Client: A loop glutamate of my target, a phage head-tail connector protein from Eubacteriales, nestles against several VH residues of an antibody Fv. What does the site around it want from a binder?

The target is: MELQERVKIRLSDEEVIPKDNELAEYITTATDRINLRIGTAELPECMQSIAVDVAVKLVRRKYYEGIASEGADTLSTSFVANVLAEYESEFEQYLKNANKRVVKFL

The starting Fv is: VH: QVQLVQSGAEVKKPGASVKVSCKASGYTFTDYRLHWVRQAPGQGLEWMGRINPKNGDTKYAPRLQDRVTMTRDTSTSTVYMELSSLRSEDTAVYYCARNSGYSPSNKDVWGQGTTVTVSS VL: DVVMTQSPLSLPVTLGQPASISCKSSQSLVPDFGYNLLNWFQQRPGQSPRRLIYKASNRDSGVPDRFSGSGSGTDFTLKISRVEAEDVGVYYCMQSLHGRRTFGQGTRLEIK

Computed backbone of the complex, before any changes:
């Protein structure tokens, strides 16, 4: 199932219906930040549910925390970093497993 | 200005159906779910269900799901609620409502209400 | 389904005195994202309902500051610090967890 469809399922009970291009942007932000954190060019399959979680939280921040579109940031770098921090142990385990594979070649 | 304007009062006999309309204006119709809530005379508020106007998806209160149908027409920005097999206890004021999330700039908006009277 | 229970159901109050309304839910109204999905509505005689409070404690635009909401999880309170004549009506709590809504029975506020 595509990441955008998974995000829509998680948001199916929300009062506000996000626009498709807005969802695509949040998913891109989530995937780019995860890839940067774990040093990958493409989102690994094992990270897909984390990307969905992050994108859902970005949408919910906009609509549930009362951030007005007039002059408020729609996406804060510090908020994205705070959300990603919730998954730090998963990122560290991924990197540990990747390092084990590299060490095996030596 | 965000508005929800409902169709006029209806008088129906038991066993008939009623279809109430709710026309939205002042916002992008497909961006928000719409709810129907009814209130029998002297009674509290009863949620009937909601519709996603973007795709037509609905969720109904279990007590009413056999008799209620919600539809929309995106070309007129209008939602419809149809209640079938009417009984005297269906006499109520029927409201449509938009809950716009939790921002101060996104107001919760209610229609003016539609009185439906079911009398034998 | 989430059951919402209000008390009292009838609340006669002297003008200028405080009023307090309790609302209890049969399950926690805090979803994964950590917000209390509890709303308070006012319905004046002959009018449509009007939202006063969202997320348990946030006043809606244009709601006087004599109204305040508090509570978390399953137990919530609406307070009016000094009741005024225009506050007469019925007050409802409502949960919005999982895209469904359930209202409390209502509390009729009247002036003694």
């Amino acid at each position: 199932m595509e990441l955008q469809e998974r995000v829509k399922i998680r948001l199916s009970d929300e009062e506000v219906i996000p626009k498709d291009n807005e969802l695509a942007e949040y998913i891109t932000t989530a995937t780019d930040r995860i890839n940067l954190r774990i040093g990958t060019a493409e989102l690994p399959e094992c990270m897909q549910s984390i990307a969905v979680d992050v994108a859902v939280k970005l949408v919910r921040r906009k609509y549930y925390e009362g951030i007005a579109s007039e002059g408020a940031d729609t996406l804060s770098t510090s908020f994205v970093a705070n959300v990603l921090a919730e998954y730090e142990s998963e990122f560290e385990q991924y990197l540990k497993n990747a390092n084990k594979r590299v060490v095996k070649f030596l | 200005q965000v508005q929800l304007v409902q169709s006029g009062a209806e008088v129906k006999k038991p066993g008939a159906s009623v279809k109430v309309s709710c026309k939205a204006s002042g916002y992008t119709f497909t961006d928000y779910r719409l709810h129907w809530v009814r209130q029998a005379p002297g009674q509290g508020l009863e949620w009937m269900g909601r519709i996603n106007p973007k795709n037509g998806d609905t969720k109904y209160a279990p007590r009413l799901q056999d008799r209620v149908t919600m539809t929309r027409d995106t070309s007129t920005s209008t939602v419809y609620m149809e209640l079938s097999s009417l009984r005297s206890e269906d006499t109520a004021v029927y409201y449509c409502a938009r809950n716009s999330g939790y921002s101060p700039s996104n107001k919760d908006v209610w229609g003016q209400g539609t009185t439906v009277t079911v009398s034998s | 389904d989430v059951v919402m229970t209000q008390s009292p159901l009838s609340l006669p109050v002297t003008l200028g005195q405080p009023a307090s309304i309790s609302c209890k839910s049969s399950q926690s109204l805090v979803p994964d994202f950590g917000y209390n999905l509890l709303n308070w509505f006012q319905q004046r005689p002959g009018q449509s309902p009007r939202r006063l409070i969202y997320k348990a404690s946030n006043r809606d635009s244009g709601v006087p500051d004599r109204f305040s909401g508090s509570g978390s999880g399953t137990d919530f309170t609406l307070k009016i610090s000094r009741v005024e004549a225009e506050d007469v009506g019925v007050y409802y709590c409502m949960q919005s967890l999982h895209g469904r809504r359930t209202f409390g029975q209502g509390t009729r506020l009247e002036i003694k």

Consultant: That glutamate is E15, and the site spans S12 to D20 plus a largely helical patch around Y64. Every complex here is a computed model, so every binding outcome is a prediction, not a measurement. Numbering is sequential along each chain; binder residues carry VH or VL, and the rest are the target's.

Client: VH D31 forms a salt bridge with K19 and a backbone hydrogen bond with I17. What does VH D31F do?

Consultant: Predicted affinity falls, and the complex has no reliable pose. Phenylalanine cannot pair with lysine's charge as aspartate does, which may be the cost.

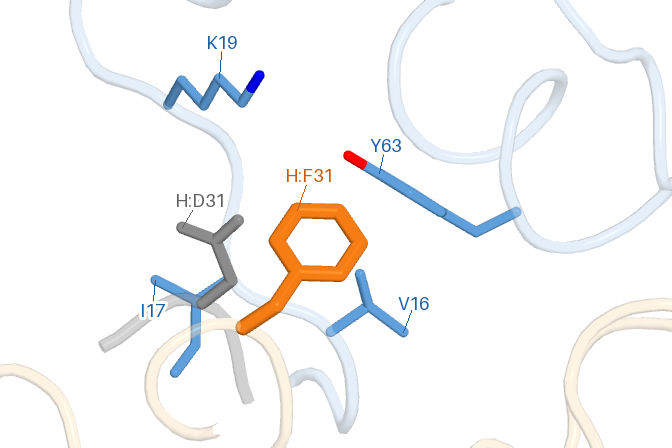
VH D31F beside V16, I17, K19 and Y63, with the old side chain gray, the new one orange and target residues blue. Dashes in these pictures mark polar contacts in a single prediction; the description keeps to bonds found in a majority of the models.

Client: And the smaller VH D31V, replacing that same partner of K19?

Consultant: It is predicted to be deleterious, with uncertain placement. Two differently sized hydrophobes both lose, suggesting the carboxylate matters.

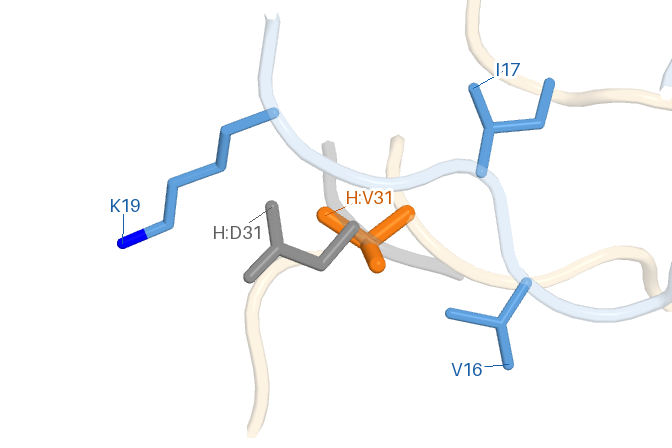
VH D31V near target V16, I17 and K19.

Client: VH R50 bonds to the S12 backbone and pairs with D13. How does VH R50F fare?

Consultant: The modelled interaction gets weaker. No dependable pose emerges, but a rigid aromatic ring may fit poorly beside this polar stretch.

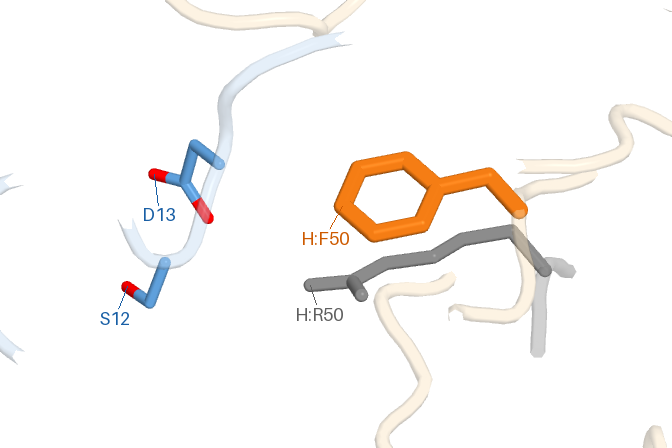
VH R50F with target S12 and D13.

Client: VH N52 rests against I17. What about VH N52F?

Consultant: It is inferior by the score, and its contacts are unresolved. Although I17 is hydrophobic, the space beside it may not accommodate a ring.

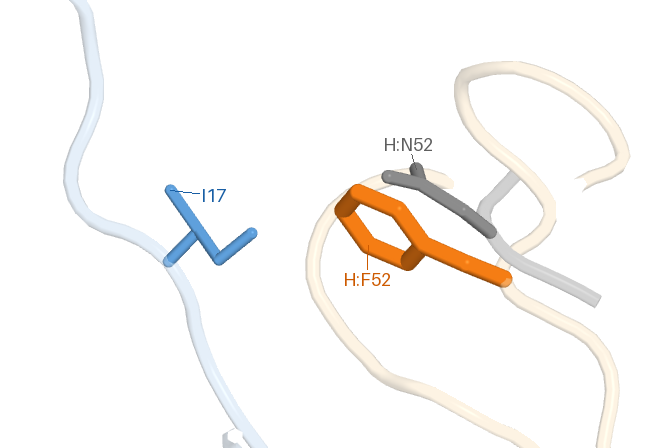
VH N52F beside target I17.

Client: One variant combines VH S103G, VL Y35L and VL H98Y. The serine touches G66, the tyrosine contacts Y64 and hydrogen-bonds to E65, and the histidine grazes D13.

Consultant: Together they are predicted to be deleterious. There is no trustworthy pose, and this variant alone cannot apportion blame.

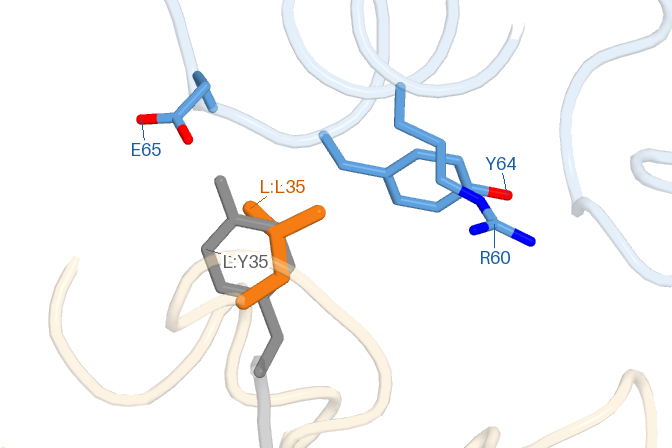
VL Y35L among target R60, Y64 and E65.

Client: What if VH N52I replaces the asparagine lying against I17?

Consultant: Predicted affinity falls, without a settled geometry. With phenylalanine also losing, I infer a preference for something small and polar.

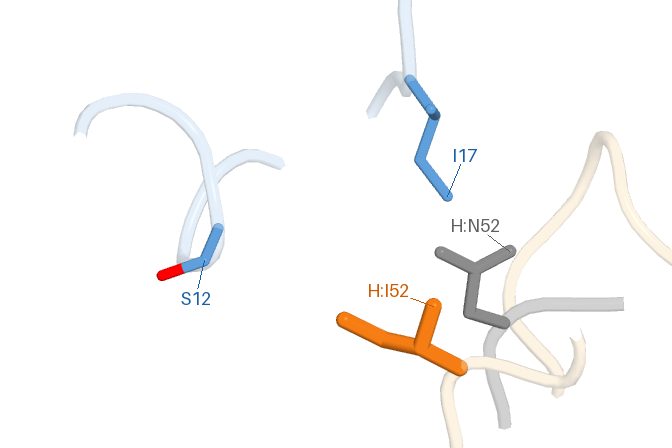
VH N52I near target S12 and I17.

Client: And VL H98Y alone, where histidine brushes D13?

Consultant: It is inferior to the baseline, still the starting design. No reliable contacts explain why, but this substitution could account for some of the triple variant's loss.

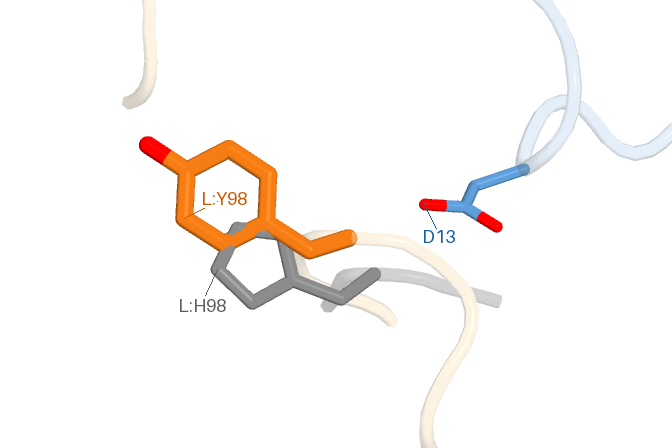
VL H98Y beside target D13.

Client: VH N99 touches E15, VH Y102 contacts Y64 and the Y63 backbone, and VH S105 has no consistent partner. What about VH N99G, VH Y102I and VH S105G together?

Consultant: The set is predicted to be neutral and is not kept. VH G99 only grazes E15, VH I102 still meets Y64, and VH G105 stays unengaged. VH S103 now bonds to the Y63 backbone, perhaps compensating for the bond lost there.

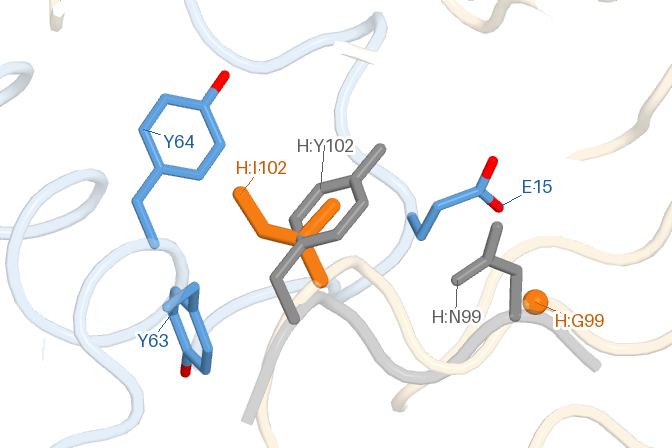
VH Y102I and VH N99G with target E15, Y63 and Y64.

Client: VL P31 makes no lasting target contact. What does VL P31N change?

Consultant: Predicted affinity rises, and this becomes the baseline. VL N31 hydrogen-bonds to Y64, and VH P53 comes against I17. The new bond may help, as may freeing the loop from proline's constraint.

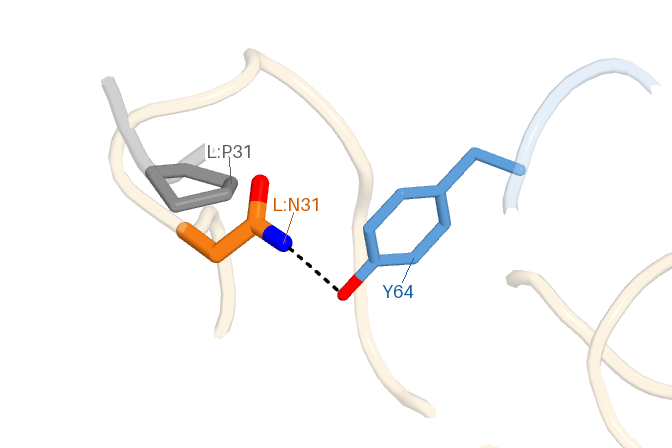
VL P31N beside target Y64.

Client: Next come VH Y32T, VL Y35L and VL G99N. VH Y32 skims E15 and I17, VL Y35 contacts Y64 and bonds to E65, and VL G99 grazes D13.

Consultant: The modelled interaction gets weaker. VH T32 remains marginal, and VL L35 touches Y64 and E65 without the hydrogen bond. VL N99 bonds to D13, but VH K59 loses its bridge there, and VL N31 its bond to Y64. These losses may outweigh the gain, though no substitution is isolated.

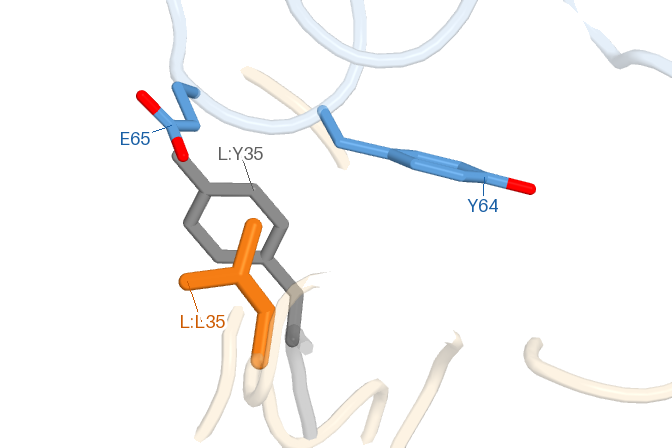
VL Y35L with target Y64 and E65, the old binder laid onto the new pose.

Client: VL D32 forms a salt bridge with R60. How does VL D32G compare?

Consultant: It is predicted to be deleterious. Glycine finds no steady partner, VL N31 and VL F33 lose contacts with Y64, and VH P53 leaves I17. The charge pair plausibly holds this VL loop against the helix.

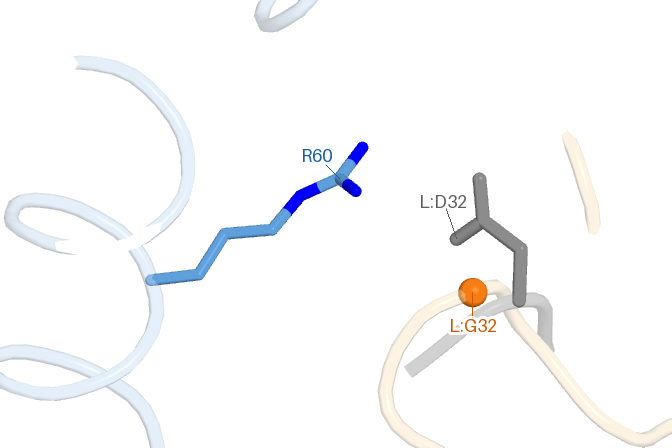
VL D32G near target R60.

Client: VH R33 hydrogen-bonds to the backbones of S12, E14 and E15 and touches I17. What happens with VH R33L?

Consultant: It is superior by the score and is carried forward. Leucine lies against D13, E14, E15 and I17, keeping the main-chain bond to E15. VL R101 gains a bond to the D13 backbone, while the VL N31 bond and VH P53 contact disappear. A compact hydrophobe seems to fit this loop better than a long cation.

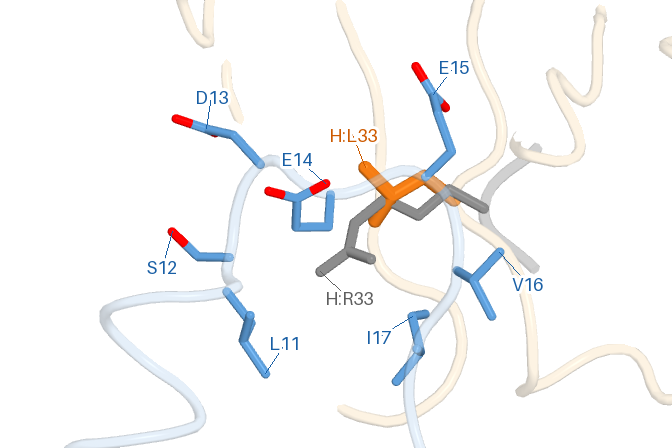
VH R33L along target L11 through I17.

Client: On this baseline, what about VH R50N, replacing the arginine that holds S12 and D13?

Consultant: Predicted affinity is about level, so arginine stays. Asparagine makes no stable contact, and VH L33 loses D13. The salt bridge looks dispensable here, so phenylalanine's earlier penalty may reflect its shape or the different baseline.

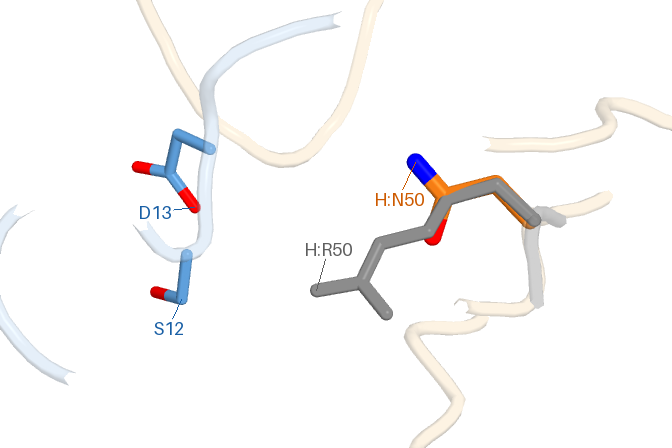
VH R50N with target S12 and D13.

Client: VH Y102 now leans on Y63 and Y64. And VH Y102N?

Consultant: That is predicted to be neutral and is not adopted. Asparagine still meets Y64, although VL R101 loses its D13 bond. The ring appears optional.

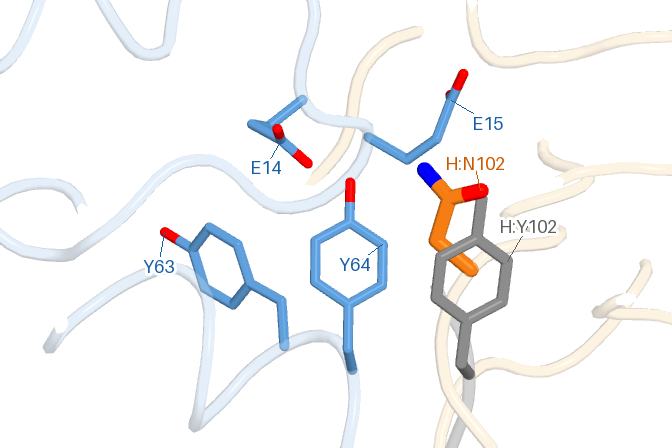
VH Y102N among target E14, E15, Y63 and Y64.

Client: Consider VH N99L, VH S103D and VL F33L. The asparagine touches E15, the serine now lacks a regular partner, and the phenylalanine lies across K57, R60 and R61.

Consultant: The modelled interaction gets stronger, and all three enter the baseline. VH L99 only brushes E15, VH D103 has no steady contact, and VL L33 keeps the same neighbours. VH H35 gains packing against E15, and VL D32 against R60. The benefit may be indirect; these contacts don't identify its source.

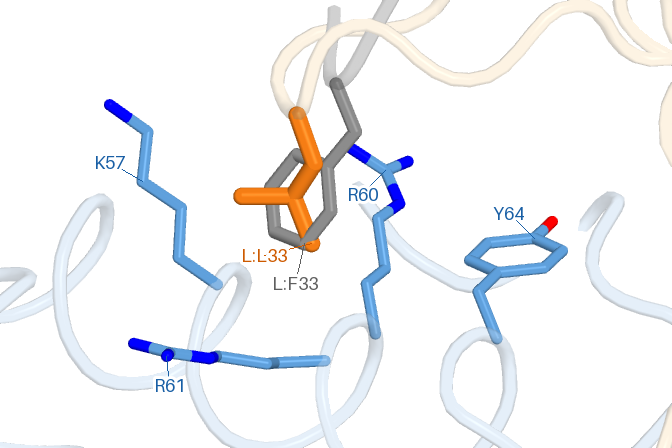
VL F33L with target K57, R60, R61 and Y64.

Client: What of VH L33K, VH K54Y and VL R101H? The leucine covers E14, E15 and I17; the lysine engages I17, P18 and D20; the arginine bonds to the D13 backbone and pairs with E15.

Consultant: Predicted affinity falls. VH K33 restores arginine-like backbone bonds to S12 and E14, VH Y54 keeps only I17, and VL H101 hydrogen-bonds to E15. VL G99 gains a bond to D13, but the salt bridges to D20 and E15 vanish, as does that from VH R50 to D13. Lost charge pairing is a likely cause, with no single substitution isolated.

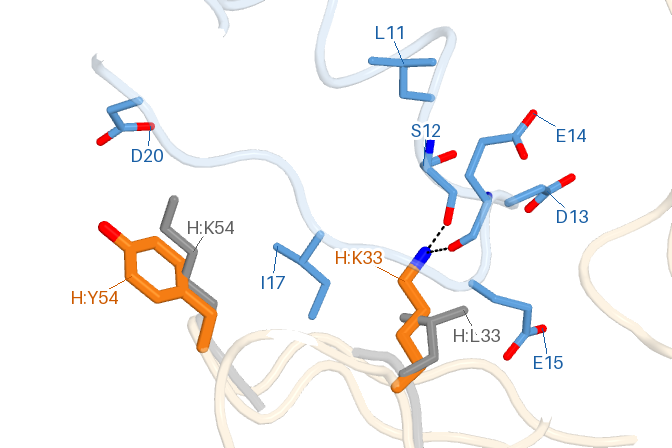
VH L33K and VH K54Y near target S12, E14, E15, I17 and D20.

Client: VH S100 hardly reaches E15. What does VH S100D do?

Consultant: The modelled interaction is essentially unchanged, and serine stays. Aspartate also just grazes E15, probably too peripherally for its charge to matter.

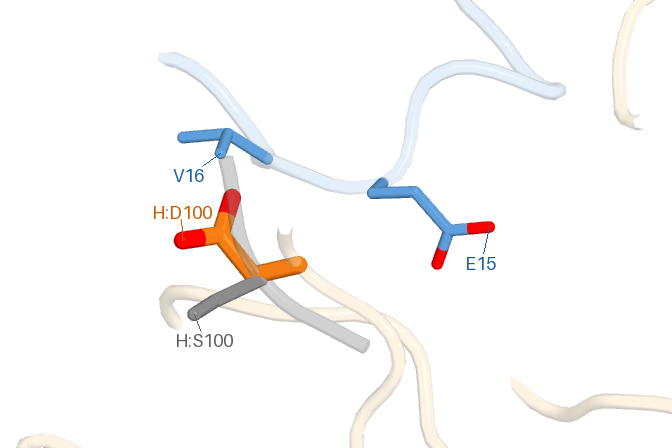
VH S100D beside target E15 and V16.

Client: VL L33 lies across K57, R60 and R61. What about reverting it with VL L33F?

Consultant: The reversion is predicted to be neutral, so leucine remains. Phenylalanine covers the same residues; VH D103 gains contact with A68, while VL D32 loses packing against K57 and R60. This suggests the earlier gain comes from VH N99L, VH S103D or both.

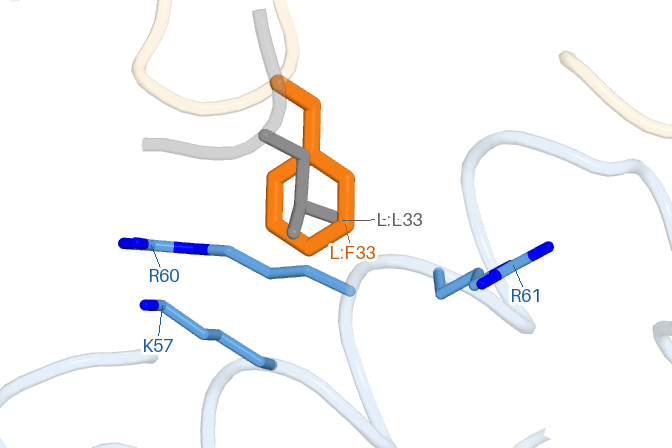
VL L33F against target K57, R60 and R61.

Client: Which design is best overall?

Consultant: The one carrying VH R33L, VH N99L, VH S103D, VL P31N and VL F33L. It is far superior to the start by the score, with a confidently modelled interface.

Its sequence is: VH: QVQLVQSGAEVKKPGASVKVSCKASGYTFTDYLLHWVRQAPGQGLEWMGRINPKNGDTKYAPRLQDRVTMTRDTSTSTVYMELSSLRSEDTAVYYCARLSGYDPSNKDVWGQGTTVTVSS VL: DVVMTQSPLSLPVTLGQPASISCKSSQSLVNDLGYNLLNWFQQRPGQSPRRLIYKASNRDSGVPDRFSGSGSGTDFTLKISRVEAEDVGVYYCMQSLHGRRTFGQGTRLEIK

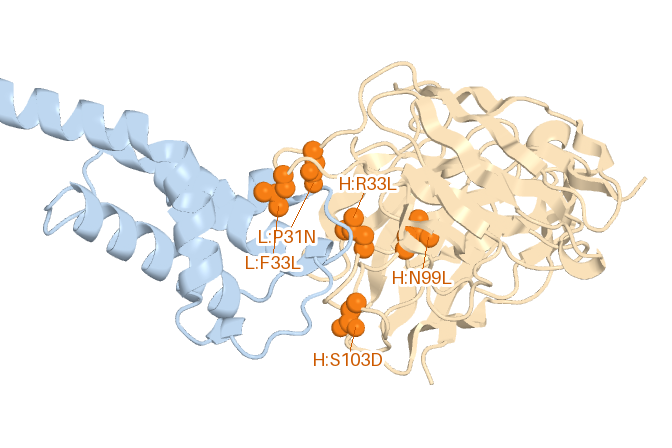
The whole final complex, target pale blue and binder pale orange, with side chains that differ from the start as orange spheres.

Client: So what does this target want?

Consultant: Along the target loop, the predictions favor a compact hydrophobe at VH 33, surrounded by polar partners: VH D31 for K19, VH K54 for D20, VH K59 for D13, and VH H35 and VL R101 for E15. Of those partners, only VH D31 is supported by single substitutions.

On the helical patch, they favor an acid at VL 32 facing R60, asparagine over proline at VL 31, leucine or phenylalanine at VL 33, and probably VL Y35 for Y64 and E65. VH L99 and VH D103 are best kept together, while VH 102 is tolerant. They disfavor hydrophobic replacements at VH 31 and VH 52, phenylalanine at VH 50, glycine at VL 32 and tyrosine at VL 98.